The target is an HPt domain-containing protein from Rhodospirillales.

Target sequence: MAFEEYKAEISLLLSQISGDPGNAHEIQMRLHTLFGTMRAEGLPIPEDLKKLEADLENSFGPTASKP

Starting nanobody, numbered sequentially along the chain: QVQLVESGGGLVQPGGSLRLSCVASGFSPSDNYIYFMGWFRQAPGKEREGLSRILGFGDGATSYSDSVKGRFTISRDNAKNTVYLQMNSLKPEDTAVYYCARGRVAVVLKGRWEYWGQGTQVTVSS

This is the structural model for those sequences.
């Protein structure tokens, strides 16, 4: 899959994201999986997307469950 | 540091149109995050109302409140860090101060916006 097709998929995922923690967590997991696929294909992940993944994980990932 | 400056407000007759602009400046390369930009308004005696937001990534996914859907259109120019709000079929109830806002995606999804403009007055009067 070309990088532009990955960008389109990421944009679609983000258009579905909401402030509901369960939804945001699900989208974060799907982004993580998609980035893994990109890495396996040898595609670089731009810094802005890496920062997004980290922010979503910190905010909505498994470790972001409230203390 | 990011500053947001709105422009394009003014006095317009009912049924008229206005186009607002919001220019983000002071952007640091080290702050290259994916963000939302949004438009809000606040009429006297009312709570601030979210109108629309646009994603700063890909095709720029958009969303609209029911109060403006079909009449207002958000768009952006990526090269200029500028977003626009095209307001058509304006009504007296659209009279308000209009604000531009910006925030990282995760922050906005938690209901917070990190940067706000000073606002521009829109008055729709017959």
């Amino acid at each position: 899959m070309a990088f532009e097709e990955y960008k389109a998929e990421i944009s679609l995922l983000l258009s579905q994201i909401s402030g509901d923690p369960g939804n945001a967590h699900e989208i974060q997991m799907r982004l993580h999986t998609l980035f893994g696929t990109m890495r396996a294909e040898g595609l670089p992940i731009p810094e802005d997307l890496k920062k997004l993944e980290a922010d979503l994980e910190n905010s909505f990932g498994p470790t972001a469950s409230k203390p | 540091q990011v500053q947001l400056v709105e422009s394009g407000g003014g006095l317009v007759q009912p049924g008229g149109s206005l186009r607002l602009s919001c220019v983000a400046s002071g952007f640091s390369p080290s702050d290259n995050y994916i963000y939302f930009m949004g438009w809000f308004r606040q009429a006297p005696g009312k709570e601030r109302e979210g109108l629309s937001r646009i994603l700063g990534f890909g095709d720029g996914a958009t969303s609209y409140s029911d109060s403006v859907k079909g009449r207002f259109t958000i768009s952006r120019d990526n090269a200029k860090n500028t977003v626009y709000l095209q307001m058509n079929s304006l009504k007296p109830e659209d009279t308000a101060v209009y604000y531009c806002a910006r925030g990282r995606v995760a922050v906005v999804l938690k209901g917070r916006w990190e940067y706000w403009g000073q606002g521009t007055q829109v008055t729709v009067s017959s």

All structures and outcomes here are computed rather than measured, and real binding may differ.

## Trial 1: N32W, I34K and V105W

Together, N32W, I34K and V105W are predicted to weaken binding greatly, so the starting design remains the current lead. Before the edits, binder Ile34 in CDR1 rests against target Asp48, Leu49 and Leu52, binder Val105 in CDR3 shares Leu52, and binder Asn32 only grazes the target. The variant cannot be placed reliably. A charge and bulky rings around a leucine patch may be to blame, but their effects cannot be separated.

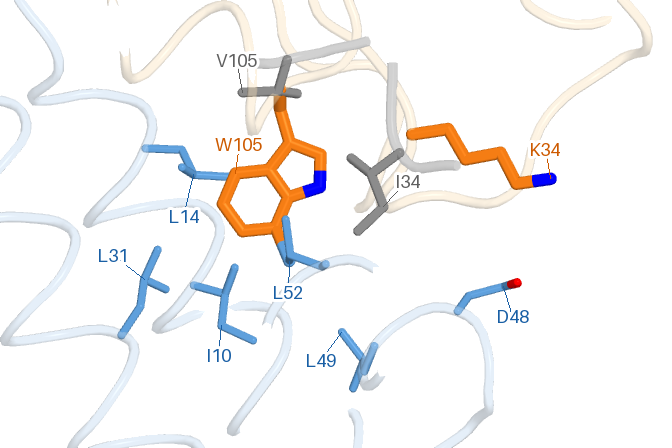
Binder edits V105W and I34K near target Asp48, Leu49 and Leu52, with old side chains gray, new ones orange and target residues blue. Here and below, any dashes link polar atoms that lie close in one sampled model; the text goes by what most predictions agree on, which may be fewer bonds.

## Trial 2: F57Y and L109Q

With F57Y and L109Q, computed binding goes down. Binder Tyr57 in CDR2 keeps the phenylalanine's contacts with target Lys7, Ile10, Ser11 and Leu49. In CDR3, Gln109 keeps target Ile17 but trades Ser18 and Phe60 for Ala24, and a polar amide may suit this largely nonpolar patch less than leucine does. The backbone hydrogen bond from binder Ser30 to target Lys51 also disappears.

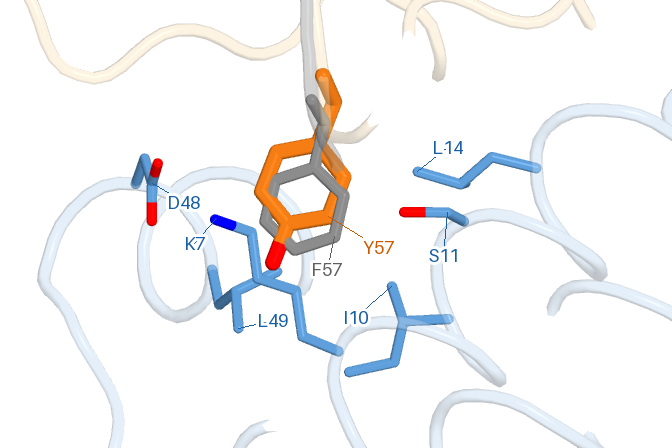
Binder edit F57Y beside target Lys7, Ile10, Ser11 and Leu49.

## Trial 3: F57Y and L109Y

Pairing F57Y with L109Y decreases predicted affinity. Binder Tyr57 again keeps the original partners, while Tyr109 retains target Ile17 and Phe60 and exchanges Ser18 for Ala24. These contacts do not explain the decline. The hydroxyl added at position 57 could be a cost shared with the previous trial, but it is not tested alone.

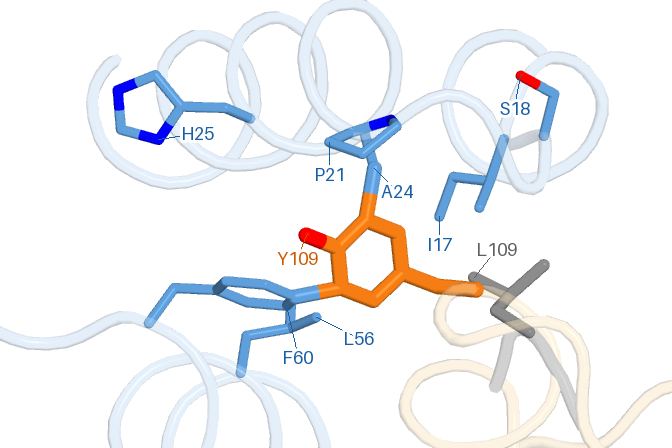
Binder edit L109Y among target Ile17, Ser18, Ala24 and Phe60.

## Trial 4: D59S and R104Y

After D59S and R104Y, the modelled interaction gets weaker. Binder residue 59 only brushes target Ser11 in either form. Where binder Arg104 skimmed target Asp55, tyrosine hydrogen-bonds to it and lies against Leu52. Binder Phe36 and Arg53 also gain contacts, but Ser30, Ala61 and Ala106 lose theirs with target Lys51, Ser15 and Asp55, respectively. The local gain may come at the expense of the wider fit.

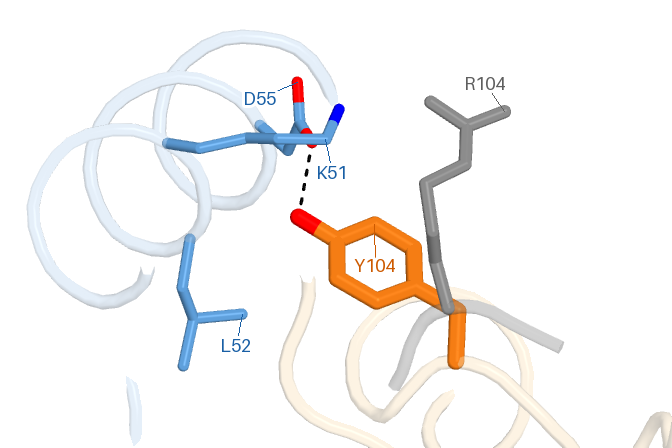
Binder edit R104Y beside target Lys51, Leu52 and Asp55.

## Trial 5: N32S, F57N and L109I

Combining N32S, F57N and L109I sends computed binding sharply down, leaving no dependable pose. A plausible cause is that a small, polar asparagine cannot cover target Ile10 and Leu49 as binder Phe57 does, though the other edits may contribute.

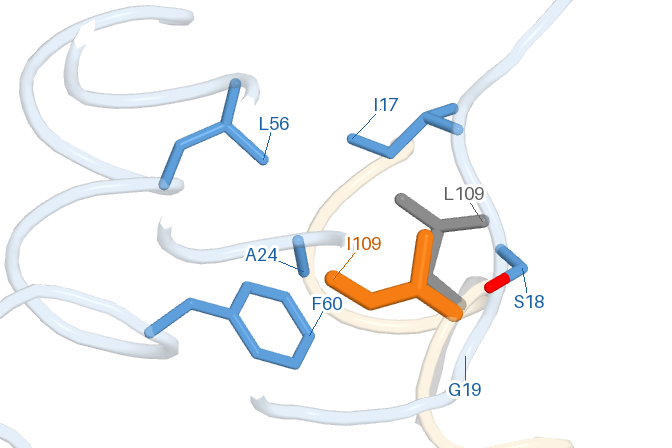
Binder edit L109I near target Ile17, Ala24 and Phe60, with the variant laid onto the earlier design's pose.

## Trial 6: L55I, F57M and G60Y

The CDR2 edits L55I, F57M and G60Y are predicted to weaken binding. Binder Ile55 still meets target Leu14. Binder Met57 keeps target Lys7, Ile10 and Leu49, with a backbone hydrogen bond replacing the packing against Ser11. Binder Tyr60 finds no lasting partner, and neighbouring Ala61 leaves target Ser15. Flexible methionine may fill the site less well than a ring, or the loop may need its glycine.

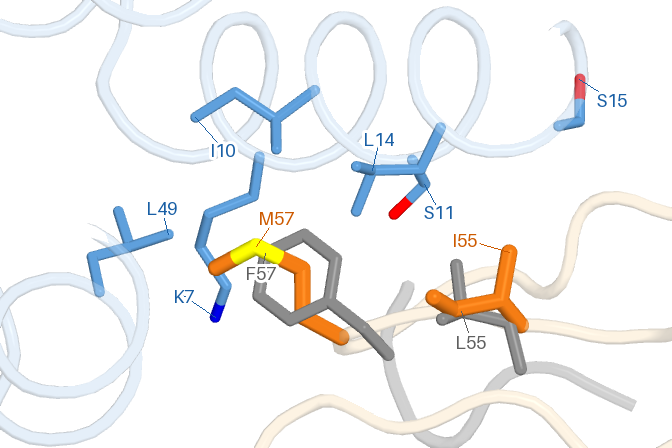
Binder edits F57M and L55I against target Lys7, Ile10, Leu14 and Leu49.

## Trial 7: S30G and I34T

With S30G and I34T, predicted affinity decreases steeply, and the binder's placement becomes uncertain. Binder Ser30 bonds to target Lys51 through the backbone, which glycine could in principle preserve. Suspicion therefore falls more on Thr34, which would offer target Leu49 and Leu52 a smaller, more polar surface, although neither edit is isolated.

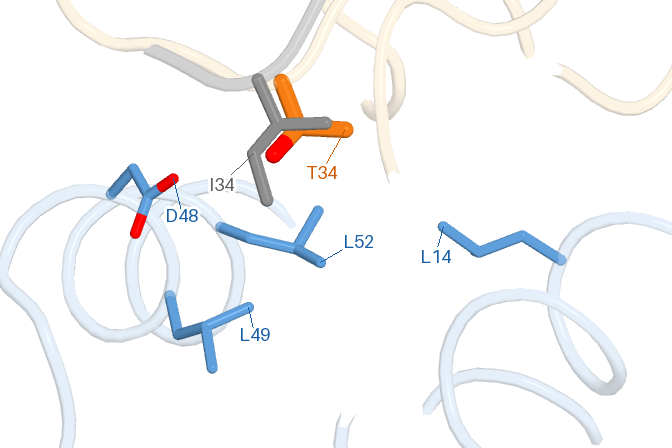
Binder edit I34T near target Asp48, Leu49 and Leu52.

## Trial 8: S30Y and F57G

S30Y and F57G make the modelled interaction far weaker, with no trustworthy arrangement of the complex. Glycine removes the entire binder side chain that lay across target Lys7, Ile10, Ser11 and Leu49. That is a likely cost, though a bulky tyrosine near target Lys51 could add to it.

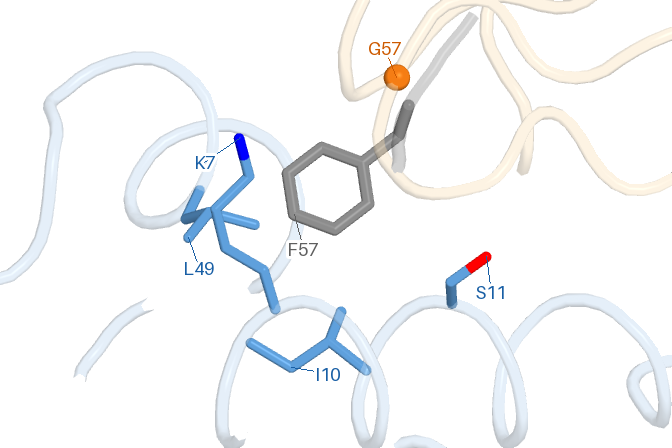
Binder edit F57G near target Lys7, Ile10, Ser11 and Leu49, with the variant laid onto the earlier design's pose.

## Trial 9: I34V, L55H and F57N

Under I34V, L55H and F57N, computed binding drops greatly. The edits shrink or add polarity to binder side chains that cover target Ile10, Leu14, Leu49 and Leu52. Lost hydrophobic packing is a reasonable inference, but the pose is too uncertain to reveal new contacts.

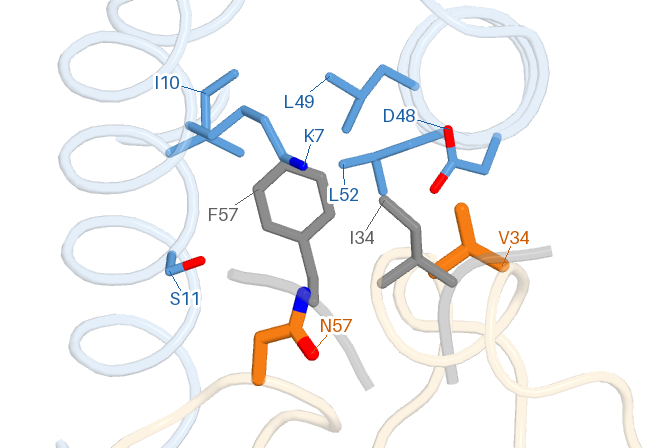
Binder edits F57N and I34V near target Ile10, Leu49 and Leu52.

## Trial 10: I34L

On its own, I34L is predicted to weaken binding severely, and no reliable pose emerges. Leucine matches isoleucine in size and is similarly hydrophobic, but branches one carbon farther from the backbone. Binder position 34 thus appears to need a particular shape, either to fit target Asp48, Leu49 and Leu52 or to support CDR1. This sensitivity could also account for trials 1, 7 and 9.

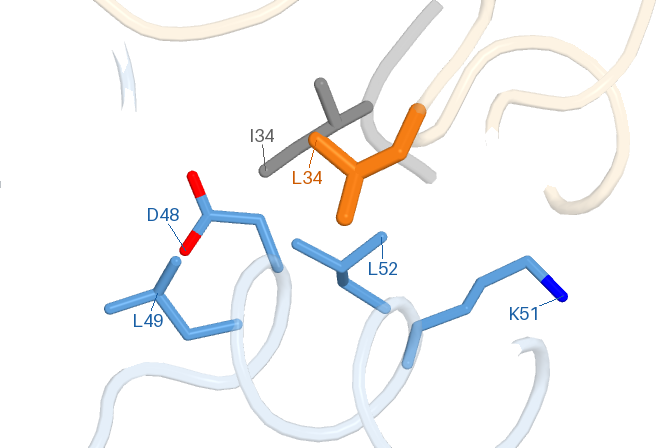
Binder edit I34L beside target Asp48, Leu49, Lys51 and Leu52.

## Trial 11: A106H and L109S

A106H with L109S lowers predicted affinity. Binder His106 adds a hydrogen bond to target Asp55, which alanine simply rested against. Binder Ser109 keeps target Ile17 but gives up Ser18 and Phe60, and binder Lys110 loses Phe60 too. The new polar bond apparently fails to repay the lost nonpolar packing.

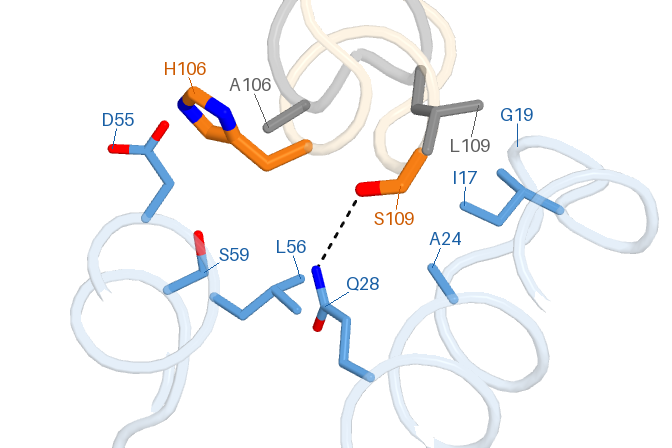
Binder edits L109S and A106H near target Ile17, Ala24, Asp55 and Leu56.

## Trial 12: F57L and L109I

With F57L and L109I, the modelled interaction weakens, and the starting design is still the current lead. Binder Leu57 keeps target Lys7, Ile10 and Leu49 but loses Ser11. Binder Ile109 leaves target Ser18 and reaches Ala24 and Ile27 alongside Ile17 and Phe60. Both replacements are hydrophobic, so shape probably matters at one or both positions.

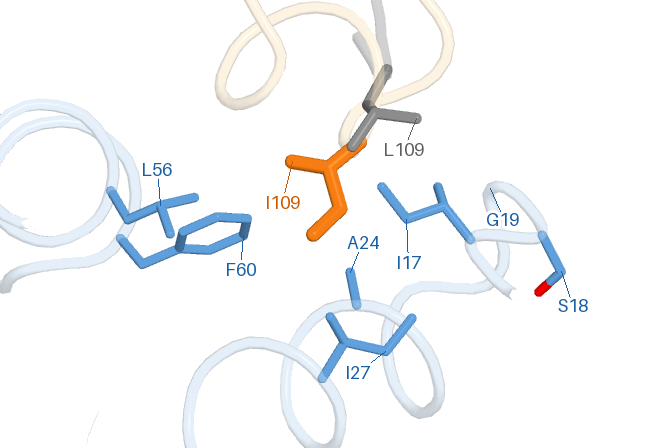
Binder edit L109I among target Ile17, Ala24, Ile27 and Phe60.

## Trial 13: V105P and V108M

The CDR3 edits V105P and V108M are predicted to strengthen binding, and both enter the current lead. Binder Pro105 keeps valine's contact with target Leu52 and adds Leu14, spanning two helices. Binder Met108 lightly touches target Ile17 and Gly19, where valine had no stable partner. Proline may also steady the loop, though the credit cannot be divided.

Elsewhere, binder Phe36 gains target Leu14 and Ile17, and binder Arg53 bonds to the backbone of target Ser15, while binder Ala61 and Lys110 release target Ser15 and Ser59. The same gains occur in trial 12, so they alone do not ensure improvement.

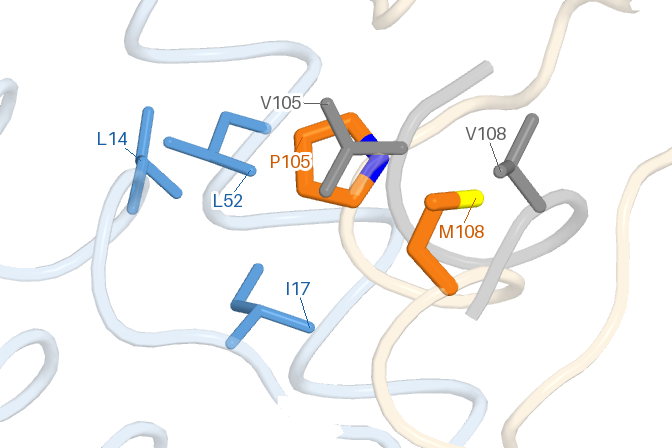
Binder edits V105P and V108M near target Leu14, Ile17 and Leu52.

## Trial 14: G58E

G58E leaves computed binding about the same, and the current lead stands. Binder Gly58 hardly reaches target Lys7 and Ser11, whereas glutamate lies against both and forms a salt bridge with Lys7. It also approaches target Glu4, whose like charge may cancel the benefit.

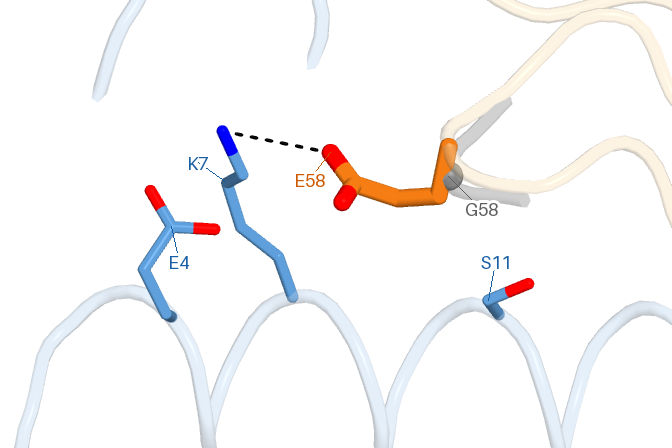
Binder edit G58E beside target Glu4, Lys7 and Ser11.

## Trial 15: G58N

With G58N, predicted affinity is essentially unchanged, and the edit is not kept. Binder Asn58 leans on target Lys7 and hydrogen-bonds to Ser11 without introducing charge repulsion. Such polar contacts may be worth little more than the contacts with water they replace.

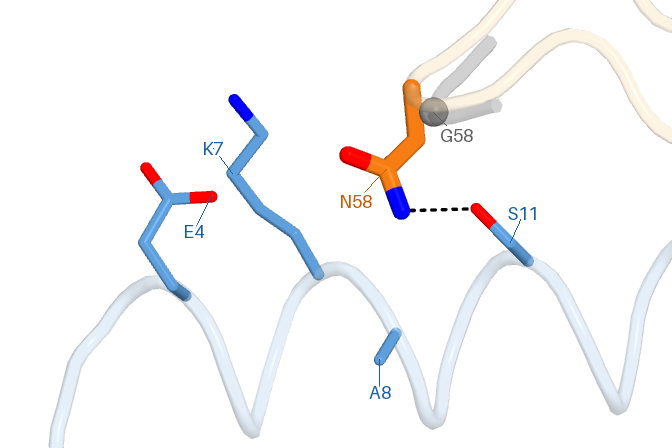
Binder edit G58N near target Glu4, Lys7, Ala8 and Ser11.

## Trial 16: F57K

F57K makes the modelled interaction weaker. Binder Lys57 holds none of phenylalanine's contacts with target Lys7, Ile10, Ser11 and Leu49. The interface shifts as well: target Leu14 passes from binder Leu55 to Ile34, and binder Arg104 nears the like-charged target Lys51. This single edit shows that position 57 matters, probably because its site favors a nonpolar ring over a positive charge beside target Lys7.

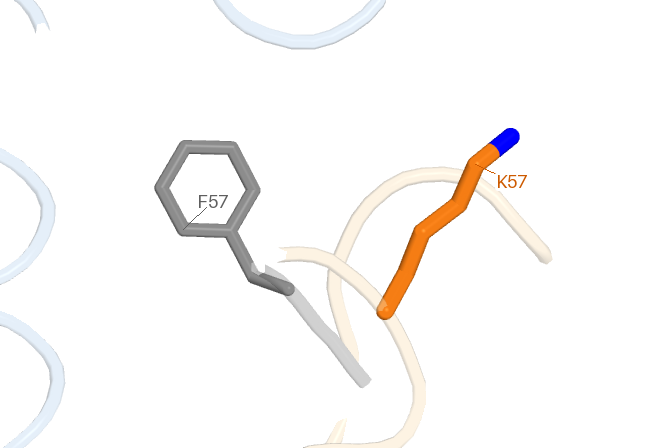
Binder edit F57K, with the old binder laid onto the new pose and no target residue close enough to draw.

## Trial 17: G103A

G103A increases predicted affinity and joins the current lead. Neither glycine nor alanine at this CDR3 position has a lasting target contact, but binder Met108 now settles against target Ile17. The effect is presumably indirect: alanine restricts the backbone and may favor the loop's bound shape.

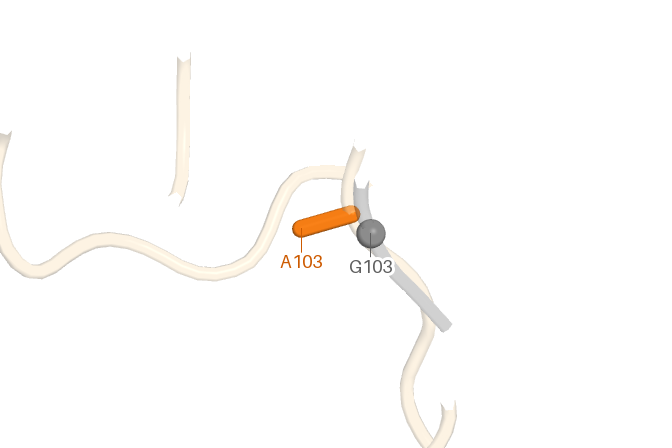
Binder edit G103A, with no target residue close enough to draw.

## Trial 18: G56N, G58E and K110L

With G56N, G58E and K110L, computed binding goes up, and all three pass into the current lead. Binder Asn56, like the glycine before it, has no steady partner. Binder Glu58 meets target Ser11 and forms a salt bridge with Lys7, while binder Leu110 keeps lysine's contact with target Phe60. In CDR1, Ser30 and Tyr33 gain packing against target Lys51 and Glu47, respectively.

Since G58E alone was neutral on an earlier lead, the gain may come from a nonpolar partner for target Phe60, a less flexible CDR2, or the combination.

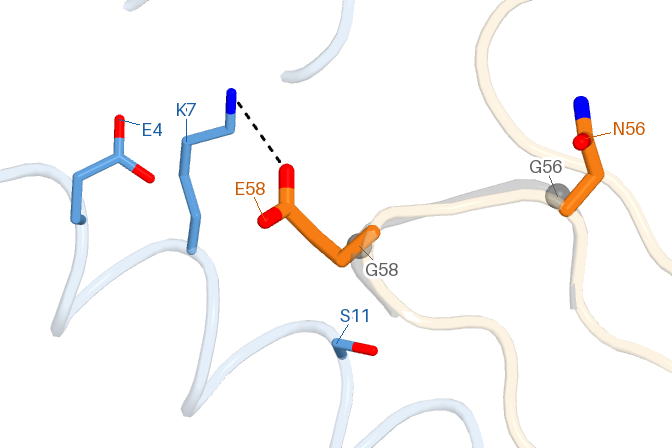
Binder edits G58E and G56N, with target Glu4, Lys7 and Ser11.

## Trial 19: A106S

After A106S, the modelled interaction is about as strong as before, and the edit is not kept. Binder Ser106 hydrogen-bonds to target Asp55 and Ser59 but loses alanine's contact with Leu56. Binder Glu58 also loses its salt bridge, and binder Pro105 leaves target Leu14, so gains and losses may balance.

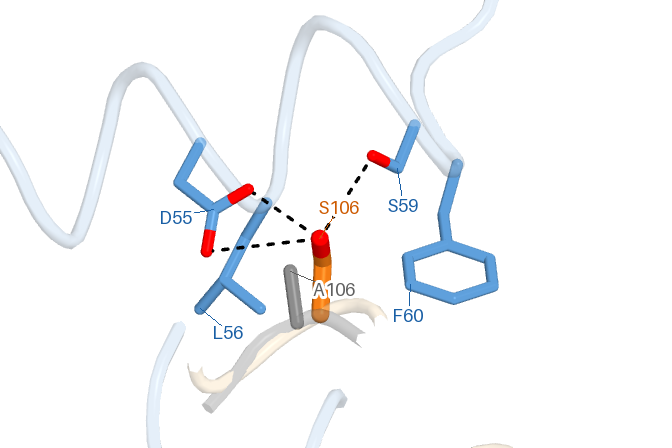
Binder edit A106S beside target Asp55, Leu56, Ser59 and Phe60.

## The final design and what the predictions favor

The best design comes from trial 18 and carries G56N, G58E, G103A, V105P, V108M and K110L. Its predicted binding is far stronger than that of the starting design, and its interface is modelled with confidence.

Final sequence: QVQLVESGGGLVQPGGSLRLSCVASGFSPSDNYIYFMGWFRQAPGKEREGLSRILNFEDGATSYSDSVKGRFTISRDNAKNTVYLQMNSLKPEDTAVYYCARARPAVMLLGRWEYWGQGTQVTVSS

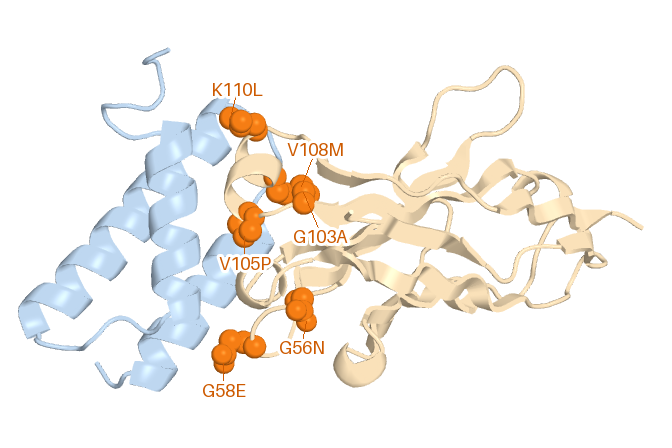
The whole final complex, with the target pale blue, the binder pale orange and side chains that differ from the start as orange spheres.

The predictions favor closely fitted nonpolar side chains across the target's helices. The clearest cases are binder Ile34, against target Asp48 and Leu52, and binder Phe57, across target Lys7, Ile10, Ser11 and Leu49. Every variant replacing either has weaker computed binding. Leucine also looks preferable at binder position 109, facing target Ile17, Ala24, Ile27 and Phe60, although it was only ever changed alongside other edits.

Around these, the favored design covers target Leu14 with binder Phe36, Leu55 and Pro105, target Ile17 with binder Met108, and target Phe60 with binder Leu110. Alanine is favored over glycine at binder position 103, possibly because it supports CDR3.

The predictions argue against reshaping binder Ile34, removing or adding charge to the side chain at 57, or making 109 polar. Extra hydrogen bonds or a salt bridge from binder positions 58 and 106 bring no clear gain in predicted affinity on their own, and are not worth sacrificing nonpolar fit to obtain.